# Mutating a minibinder against a MoaF-like protein

The target is a MoaF-like domain-containing protein from Enterococcaceae.

Target sequence: MKSNPFEGKSAEIKFDSGLQFRIDFLPDNQLRWTSIREEDAGATDVESIHFEEYPGGIYSIDWVEESGLCVSYTVDVPNNYVKSFMTFTDENYRGGRRPFTHEGPFHFITENS

Starting binder sequence: MDEYQKELQDRYNSLMSAEEIKDDEVFSAAFRAIDIVEEHPEYSKAWIELLKEILPELEVVKETDPKKSHEAGFIIFFIKKVIEKYE

A model of the two together, with the target as the first chain:
Amino acid sequence: MKSNPFEGKSAEIKFDSGLQFRIDFLPDNQLRWTSIREEDAGATDVESIHFEEYPGGIYSIDWVEESGLCVSYTVDVPNNYVKSFMTFTDENYRGGRRPFTHEGPFHFITENS
Amino acid sequence: MDEYQKELQDRYNSLMSAEEIKDDEVFSAAFRAIDIVEEHPEYSKAWIELLKEILPELEVVKETDPKKSHEAGFIIFFIKKVIEKYE
């Protein structure tokens, strides 16, 4: 049995798009994302993820949401950075999925010091 | 009539006459309008009006369809950024 090293930790992401998320890494290769912009009213869900570790403290974290939204994070832990590749439903795009990317700071956080 | 004006008219008429608008059509129209506004400033005013008509449809999806709520929320966010920048 192999748990990922992020299990039990939380992180905050501030994407260059203006979107901001809290990520809680849960047991059984799951995560909970929560939008932390006030206008999103705490939108949240739990996802089953694929998790891979690469040399140099680089990680891939991938999931598909119930809507079909595909998300692939490449996390560079030493540099506190994440790049995200996503696809959205768009019937006029090749394969019916519109790609989108954004990136930004990624920091593990400590709740309640 | 050029193709952009014709396409805008067709999409507007579809939204205004439809008894049920499918979520995929709303998402596709939103992304198309965003692309036109960003890439073709000479049409941006008219296509922004379409985006404003699309917003309430997306808010309904966000609030009533748990499966599509997160994707709709992203699209709402993108629409508002485009309107803010180009209006």
């Amino acid at each position: 049995m192999k748990s990922n090293p992020f299990e039990g930790k939380s992180a905050e992401i501030k994407f260059d798009s203006g979107l901001q998320f809290r990520i809680d890494f849960l047991p059984d290769n799951q995560l909970r994302w929560t939008s932390i912009r006030e206008e999103d009213a705490g939108a949240t869900d739990v996802e089953s993820i694929h998790f891979e570790e690469y040399p140099g403290g680089i990680y891939s974290i991938d999931w598909v949401e119930e809507s079909g939204l595909c998300v692939s994070y490449t996390v560079d832990v030493p540099n506190n950075y994440v790049k995200s590749f996503m696809t959205f439903t768009d019937e006029n795009y090749r394969g019916g999925r519109r790609p989108f990317t954004h990136e930004g700071p990624f920091h593990f956080i400590t709740e309640n010091s | 009539m050029d193709e952009y004006q014709k396409e805008l008219q067709d999409r507007y008429n579809s939204l205004m006459s439809a008894e049920e608008i499918k979520d995929d059509e709303v998402f596709s129209a939103a992304f198309r309008a965003i692309d036109i506004v960003e890439e073709h400033p000479e049409y941006s005013k008219a296509w922004i009006e379409l985006l404003k008509e699309i917003l309430p449809e997306l808010e309904v999806v966000k609030e009533t369809d748990p499966k599509k709520s997160h994707e709709a929320g992203f699209i709402i966010f993108f629409i508002k950024k485009v309107i803010e920048k180009y209006e």

Every structure and binding outcome discussed here is predicted by computation, and none has been measured.

1. The binder's D24, on helix 2, only grazes target T89. Would D24→Q make the binder better? Probably not; predicted binding looks unchanged, and the starting design remains the current lead. Glutamine brushes target E91 instead, so neither side chain seems engaged enough to matter much.

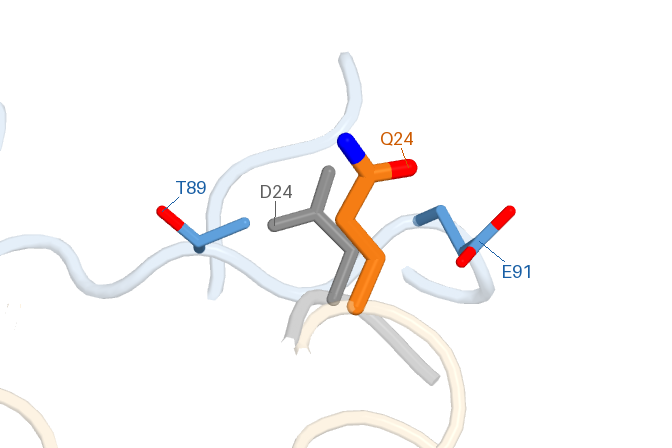
D24→Q beside target T89 and E91, with the old side chain gray, the new one orange and target residues blue. The close-ups each come from a single predicted structure, whose polar contacts are dashed; the discussion ignores those that don't recur across predictions.

2. On helix 4, E71 rests against target F88 and T89 and hydrogen-bonds to the side chain and backbone of T89. Would the E71→W variant bind more weakly than the current lead, or more strongly? Probably neither; the predictions are roughly equal, and E71 stays. The binder adopts a different pose, with tryptophan against target W33, so the tie says little about glutamate's value in the original arrangement.

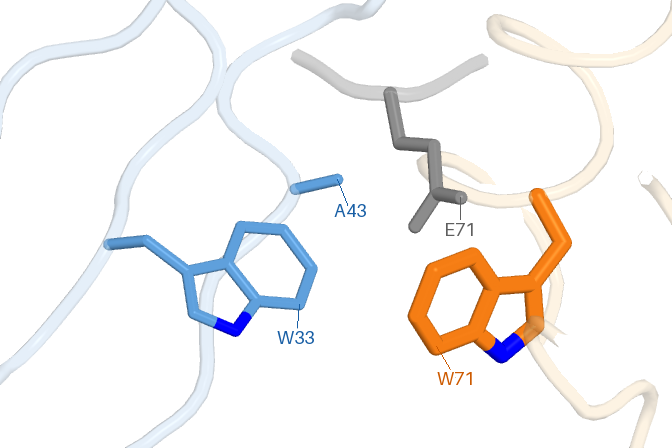
E71→W with target W33 and A43, the old binder laid onto the new pose.

3. S28, on helix 2, lies against target E91 and hydrogen-bonds to target N92. Does S28→T enhance binding? Yes, predicted binding improves greatly, and this variant becomes the current lead. Threonine still meets E91 but hydrogen-bonds to its backbone in place of N92. The added methyl group may hold the hydroxyl in an orientation that suits this target loop.

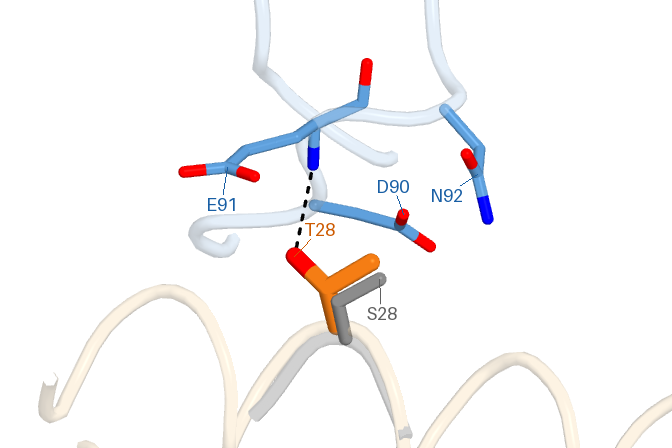
S28→T with target D90, E91 and N92.

4. K81, on helix 4, hydrogen-bonds to the backbone of target S17. Does K81→Y gain or lose affinity? It is predicted to lose affinity, so lysine stays. Tyrosine hardly reaches S17, and the pose changes. A rigid ring is probably a poor substitute for a flexible chain that can bring its amino group up to the backbone.

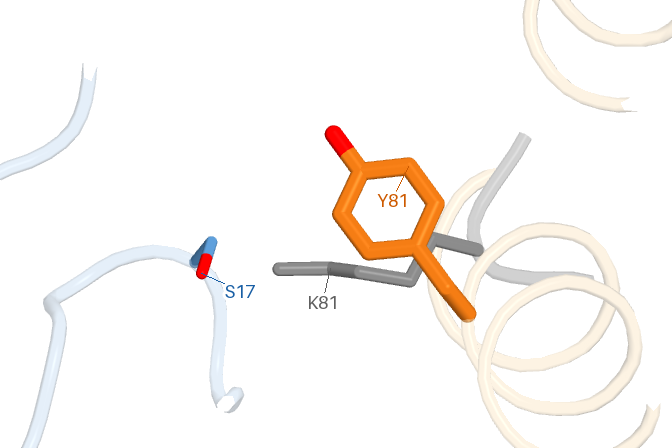
K81→Y with target S17.

5. F31, on helix 2, nestles among target F88, D90 and R98. Would F31→A make the binder better? Probably not; it looks far worse in the prediction and is dropped. No reliable pose emerges, so there are no new contacts to read. Cutting the ring back to a methyl group presumably removes a major piece of the interface.

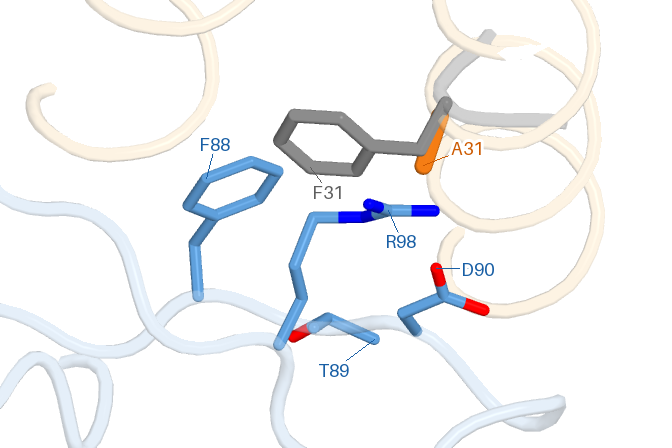
F31→A with target F88, T89, D90 and R98.

6. F31→Q puts a polar amide in place of that same ring beside target F88, D90 and R98. Would this variant bind more weakly or more strongly? Far more weakly, the prediction says, and F31 stays. Again the binder cannot be placed with confidence. Since glutamine's extra length is no remedy, the site probably needs a broad, nonpolar face.

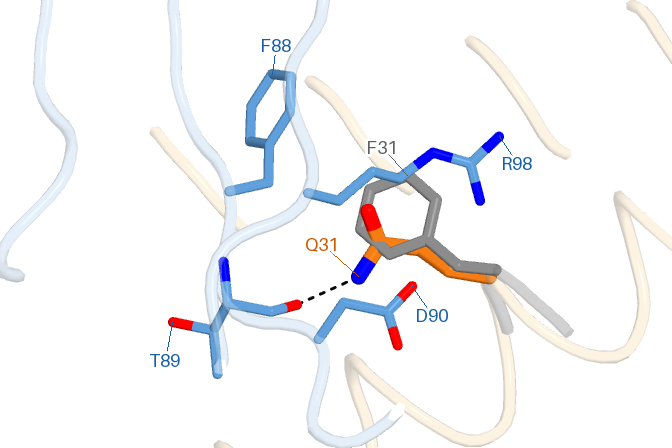
F31→Q with target F88, T89, D90 and R98.

7. This round pairs R11→Y on helix 1 with F74→M on helix 4. R11 skims target N92, while F74 presses on target L19, F21, L69, M86 and F88. Does the pair enhance binding? Yes, modelled binding improves, and both mutations enter the current lead. Y11 also skims N92, and M74 keeps only L19 and F88. Binder I75 now reaches target F88 and binder F78 reaches target L19, though binder F77 leaves target S17. Flexible methionine may let its neighbours settle onto the hydrophobic strands, but neither mutation can be credited alone.

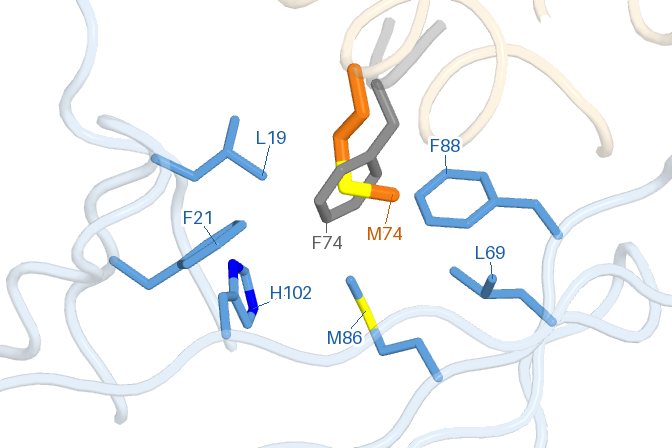
F74→M with target L19, F21, L69, M86, F88 and H102.

8. On helix 2, D24 and F27 both lean on target T89, and D24 also meets the like-charged target E91. Do D24→R and F27→N together gain or lose affinity? They lose predicted affinity, and neither is kept. R24 finds no lasting partner, while N27 hydrogen-bonds to the T89 backbone. Binder T28 gains a hydrogen bond to target D90 and binder E71 a salt bridge to target R97, but binder E25 approaches the negative charge of E91. Lost packing may outweigh the new polar bonds, although the mutations cannot be judged separately.

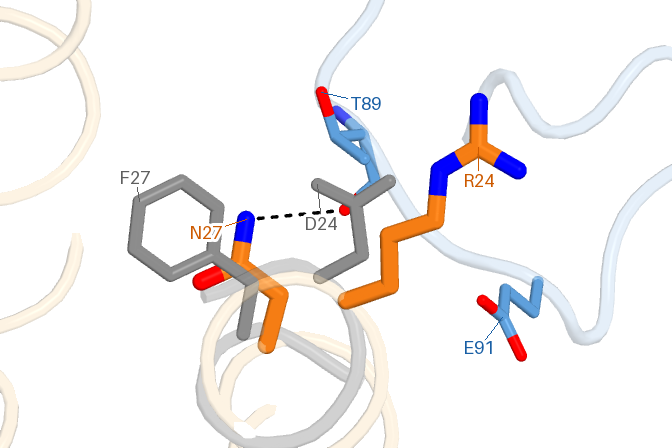
D24→R and F27→N with target T89 and E91.

9. D23, early in helix 2, has no stable contact with the target. Would D23→P make the binder better? Probably, yes; the prediction improves, and proline joins the current lead. It has no steady partner either, but binder E71 now lies against target L69, and binder D24 eases off target E91. Proline may steady the start of the helix, though the contacts do not clearly explain the gain.

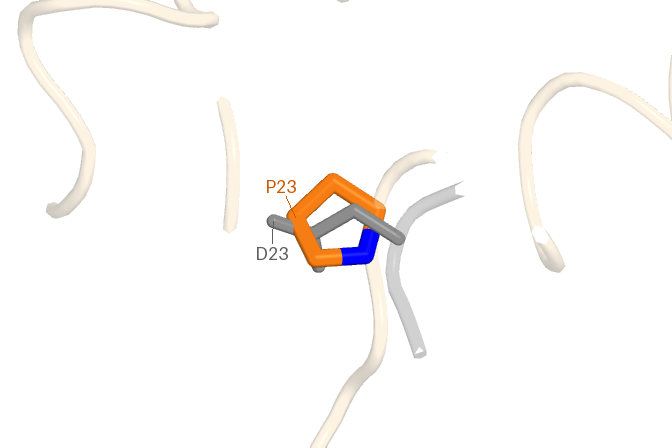
D23→P, with no target residue near enough to draw.

10. Binder E71 now hydrogen-bonds to target S67 and T89, including the T89 backbone, and rests on target L69 and F88. Would E71→A bind more weakly or more strongly? Much more weakly, by prediction, so glutamate stays. Alanine makes no lasting contact and the pose shifts: binder D24 moves against target S67, F88 and the T89 backbone, while binder Y11 loses the hydrogen bond it now makes to target N92. Glutamate's polar network probably holds the binder in register.

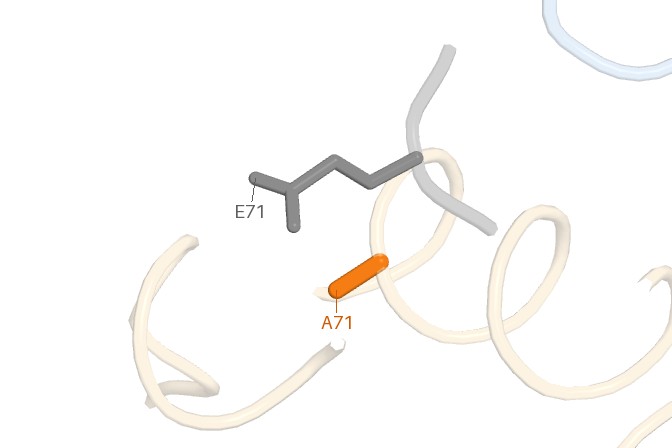
E71→A, the old binder laid onto the new pose, with no target residue near enough to draw.

11. K68, on helix 4, makes only glancing contact with target S67 and T89. Does K68→F enhance binding? Yes, binding is predicted to strengthen, and the mutation is carried forward. Phenylalanine settles against S67, while binder D24 comes away from T89. The ring plausibly covers this target loop better than a mobile lysine does.

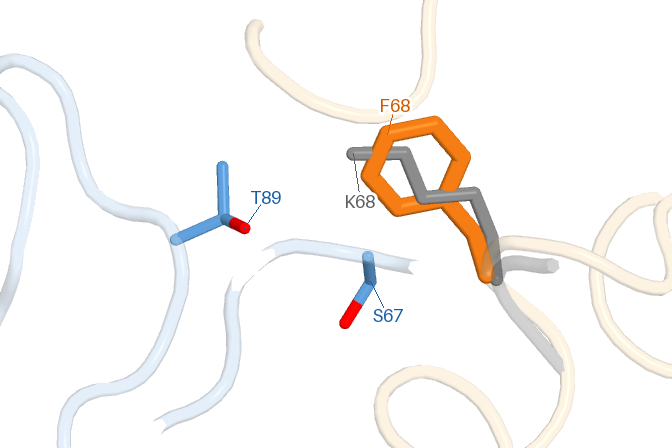
K68→F with target S67 and T89.

12. In the current lead, E71 forms a salt bridge with target R97 alongside its contacts with target S67, L69, F88 and T89. Does E71→N gain or lose affinity? It loses a great deal of predicted affinity and is set aside. Asparagine keeps only the hydrogen bond to S67. Binder F27, K62 and I75 also lose their respective holds on target T89, D40 and F88. A shorter, neutral side chain apparently cannot span the same partners.

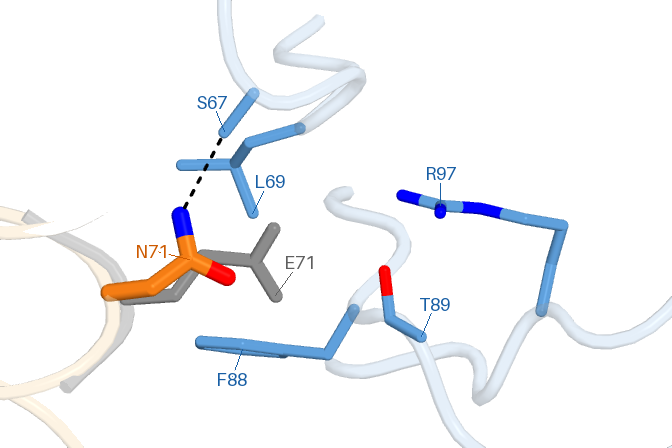
E71→N with target S67, L69, F88, T89 and R97.

13. Binder T28 hydrogen-bonds to the backbone of target E91, and K67, in a binder loop, lies along target E66 and S67. Would T28→I with K67→I make the binder better? Probably not; the modelled pair looks far worse and is dropped. I67 keeps the same partners, while I28 touches target D90 and E91 without the hydrogen bond. Binder Y11 and F27 let go of target N92 and T89, respectively. The missing hydroxyl is a reasonable suspect, but the mutation at 67 may contribute.

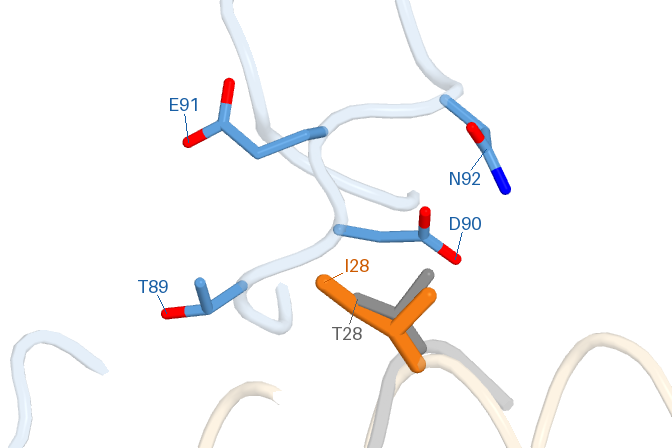
T28→I with target T89, D90, E91 and N92.

14. S14, on helix 1, has no regular partner on the target. Would S14→K bind more weakly or more strongly? Probably neither; computed binding is about equal, and serine stays. Lysine just brushes target E91. Opposite charges seem to add little when they meet so loosely.

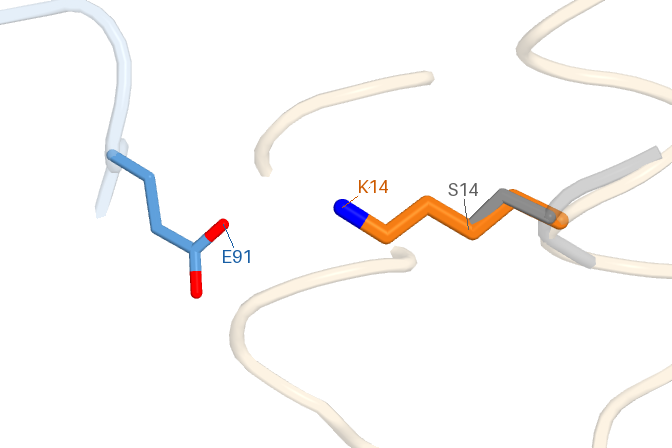
S14→K with target E91.

15. T28→H replaces the binder threonine that bonds to the backbone of target E91. Does it enhance binding? No, it sharply reduces predicted binding, and threonine remains. Histidine hydrogen-bonds to target D90 and presses on D90 and N92, while binder Y11 loses N92 and binder F31 loses D90. New contacts along helix 4 do not compensate. The larger ring probably disturbs the fit of a loop that suits a compact hydroxyl-bearing residue.

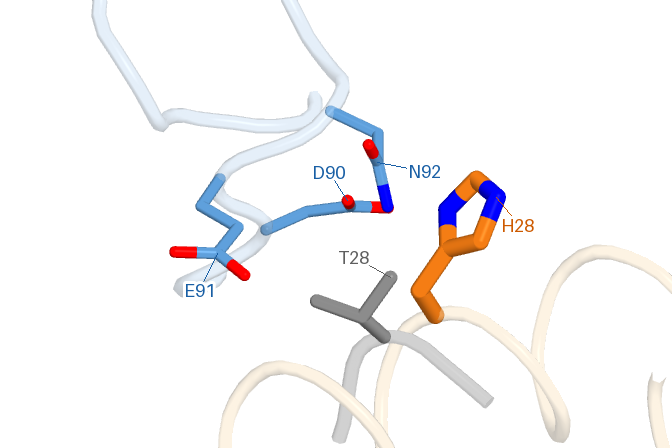
T28→H with target D90, E91 and N92.

16. H70, on helix 4, sits against target F21 and W33 and hydrogen-bonds to target E65. Does H70→M gain or lose affinity? It is expected to lose affinity, so histidine stays. Methionine preserves the contacts with both rings but not the hydrogen bond, and binder E71 loses its salt bridge to target R97. This site seems to reward a residue that can both pack and donate a hydrogen bond.

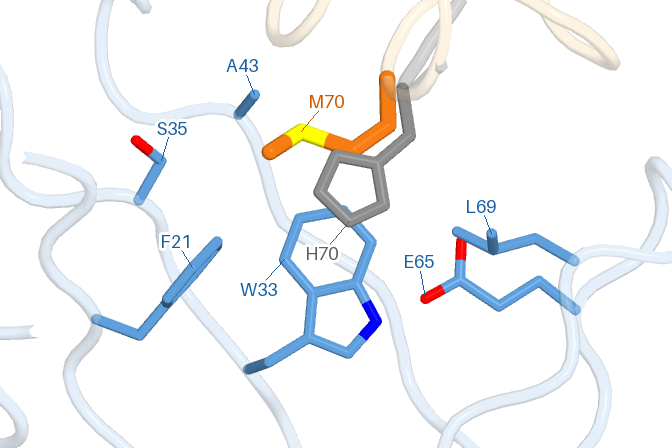
H70→M with target F21, W33, S35, A43, E65 and L69.

17. Binder D24 sits near the like charge of target E91, and F77, on helix 4, covers target G18 and L19. Would D24→H with F77→S make the binder better? Probably not; the prediction looks unchanged, and the current lead stands. H24 rests on target T89 and E91, S77 hydrogen-bonds to target R37, and binder M74 reaches target M86. Both positions may be tolerant, or a gain at one may mask a loss at the other.

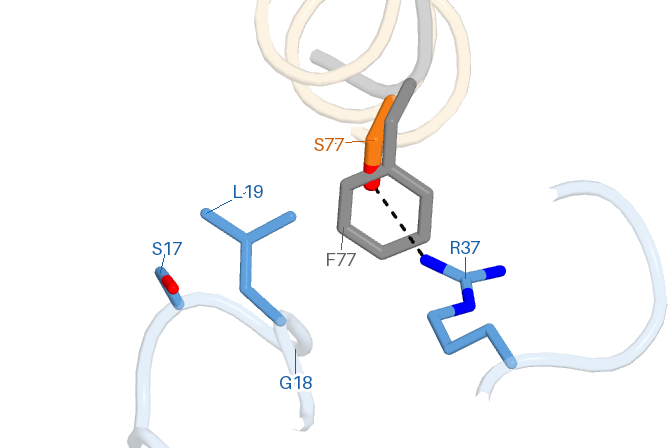
F77→S with target S17, G18, L19 and R37.

18. K80, on helix 4, scarcely reaches target E39. Would K80→M bind more weakly or more strongly? Most likely neither; the two are predicted to be roughly equal, and lysine stays. Methionine finds no stable partner, although binder F77 regains target S17. The position probably lies too far toward the rim to matter much.

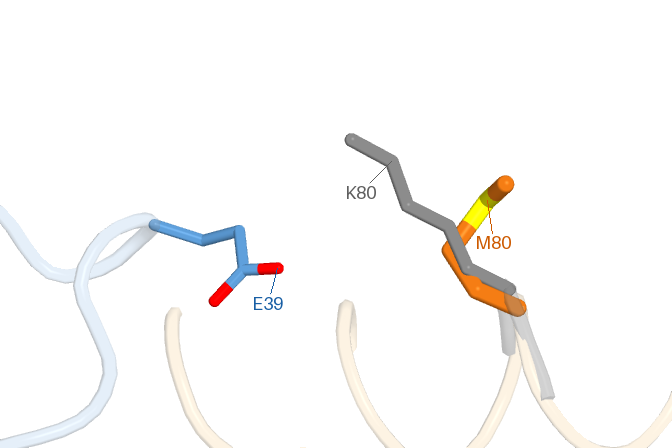
K80→M with target E39.

19. Binder K67 lies along target E66 and S67, while binder E71 engages target S67, L69, F88, T89 and R97. Does combining K67→H with E71→W enhance binding? No, predicted binding falls steeply, and neither is kept. There is no trustworthy pose to inspect. Losing glutamate's network is a plausible cause, yet E71→W alone is neutral in round 2, in a different pose. The intervening mutations or H67 may disfavor that alternative, and this round cannot say which.

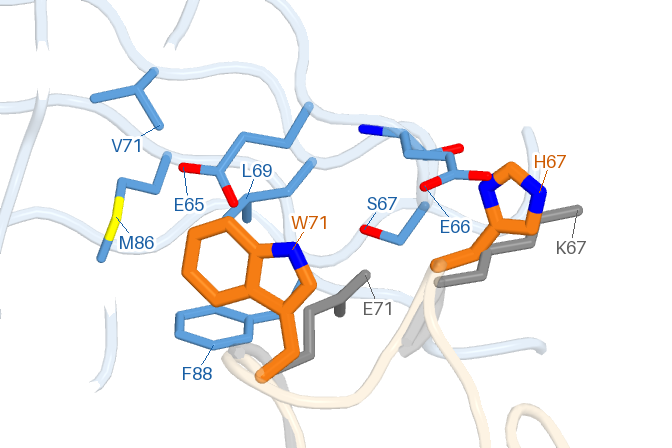
E71→W and K67→H with target E65, E66, S67, L69, V71, M86 and F88, the variant laid onto the earlier design's pose.

The best design overall is the lead from round 11, carrying R11→Y, D23→P, S28→T, K68→F and F74→M. It is predicted to bind far better than the start, with a confidently modelled interface.

Final binder sequence: MDEYQKELQDYYNSLMSAEEIKPDEVFTAAFRAIDIVEEHPEYSKAWIELLKEILPELEVVKETDPKFSHEAGMIIFFIKKVIEKYE

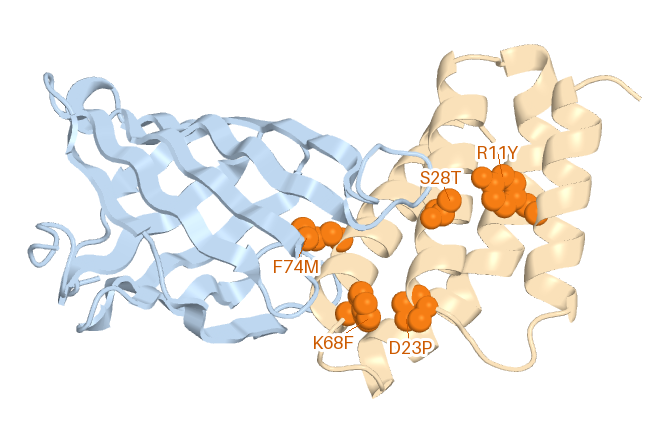
The whole final complex, with the target pale blue, the binder pale orange and side chains that differ from the start as orange spheres.

What, then, does this target want from a binder? On helix 2, the predictions favor an aromatic ring at 31, against target F88, D90 and R98, and threonine at 28, bonded to the backbone of target E91. On helix 4, they favor glutamate at 71, with the reach and charge to link target S67, T89 and R97. They also prefer histidine at 70, beside target F21, W33 and E65, and lysine at 81, reaching the backbone of target S17.

Around these anchors, the favored design covers target L19 and F88 with nonpolar side chains at binder positions 74, 75 and 78. Phenylalanine at 68 and proline at 23 each help, whereas tyrosine at 11 and methionine at 74 are supported only as a pair. The single mutations tried at 14, 24 and 80 make little difference. The predictions argue against removing the ring at 31, putting a bulky residue at 28, shortening and neutralizing 71, or giving up the hydrogen bonds at 70 and 81, even when new contacts appear elsewhere.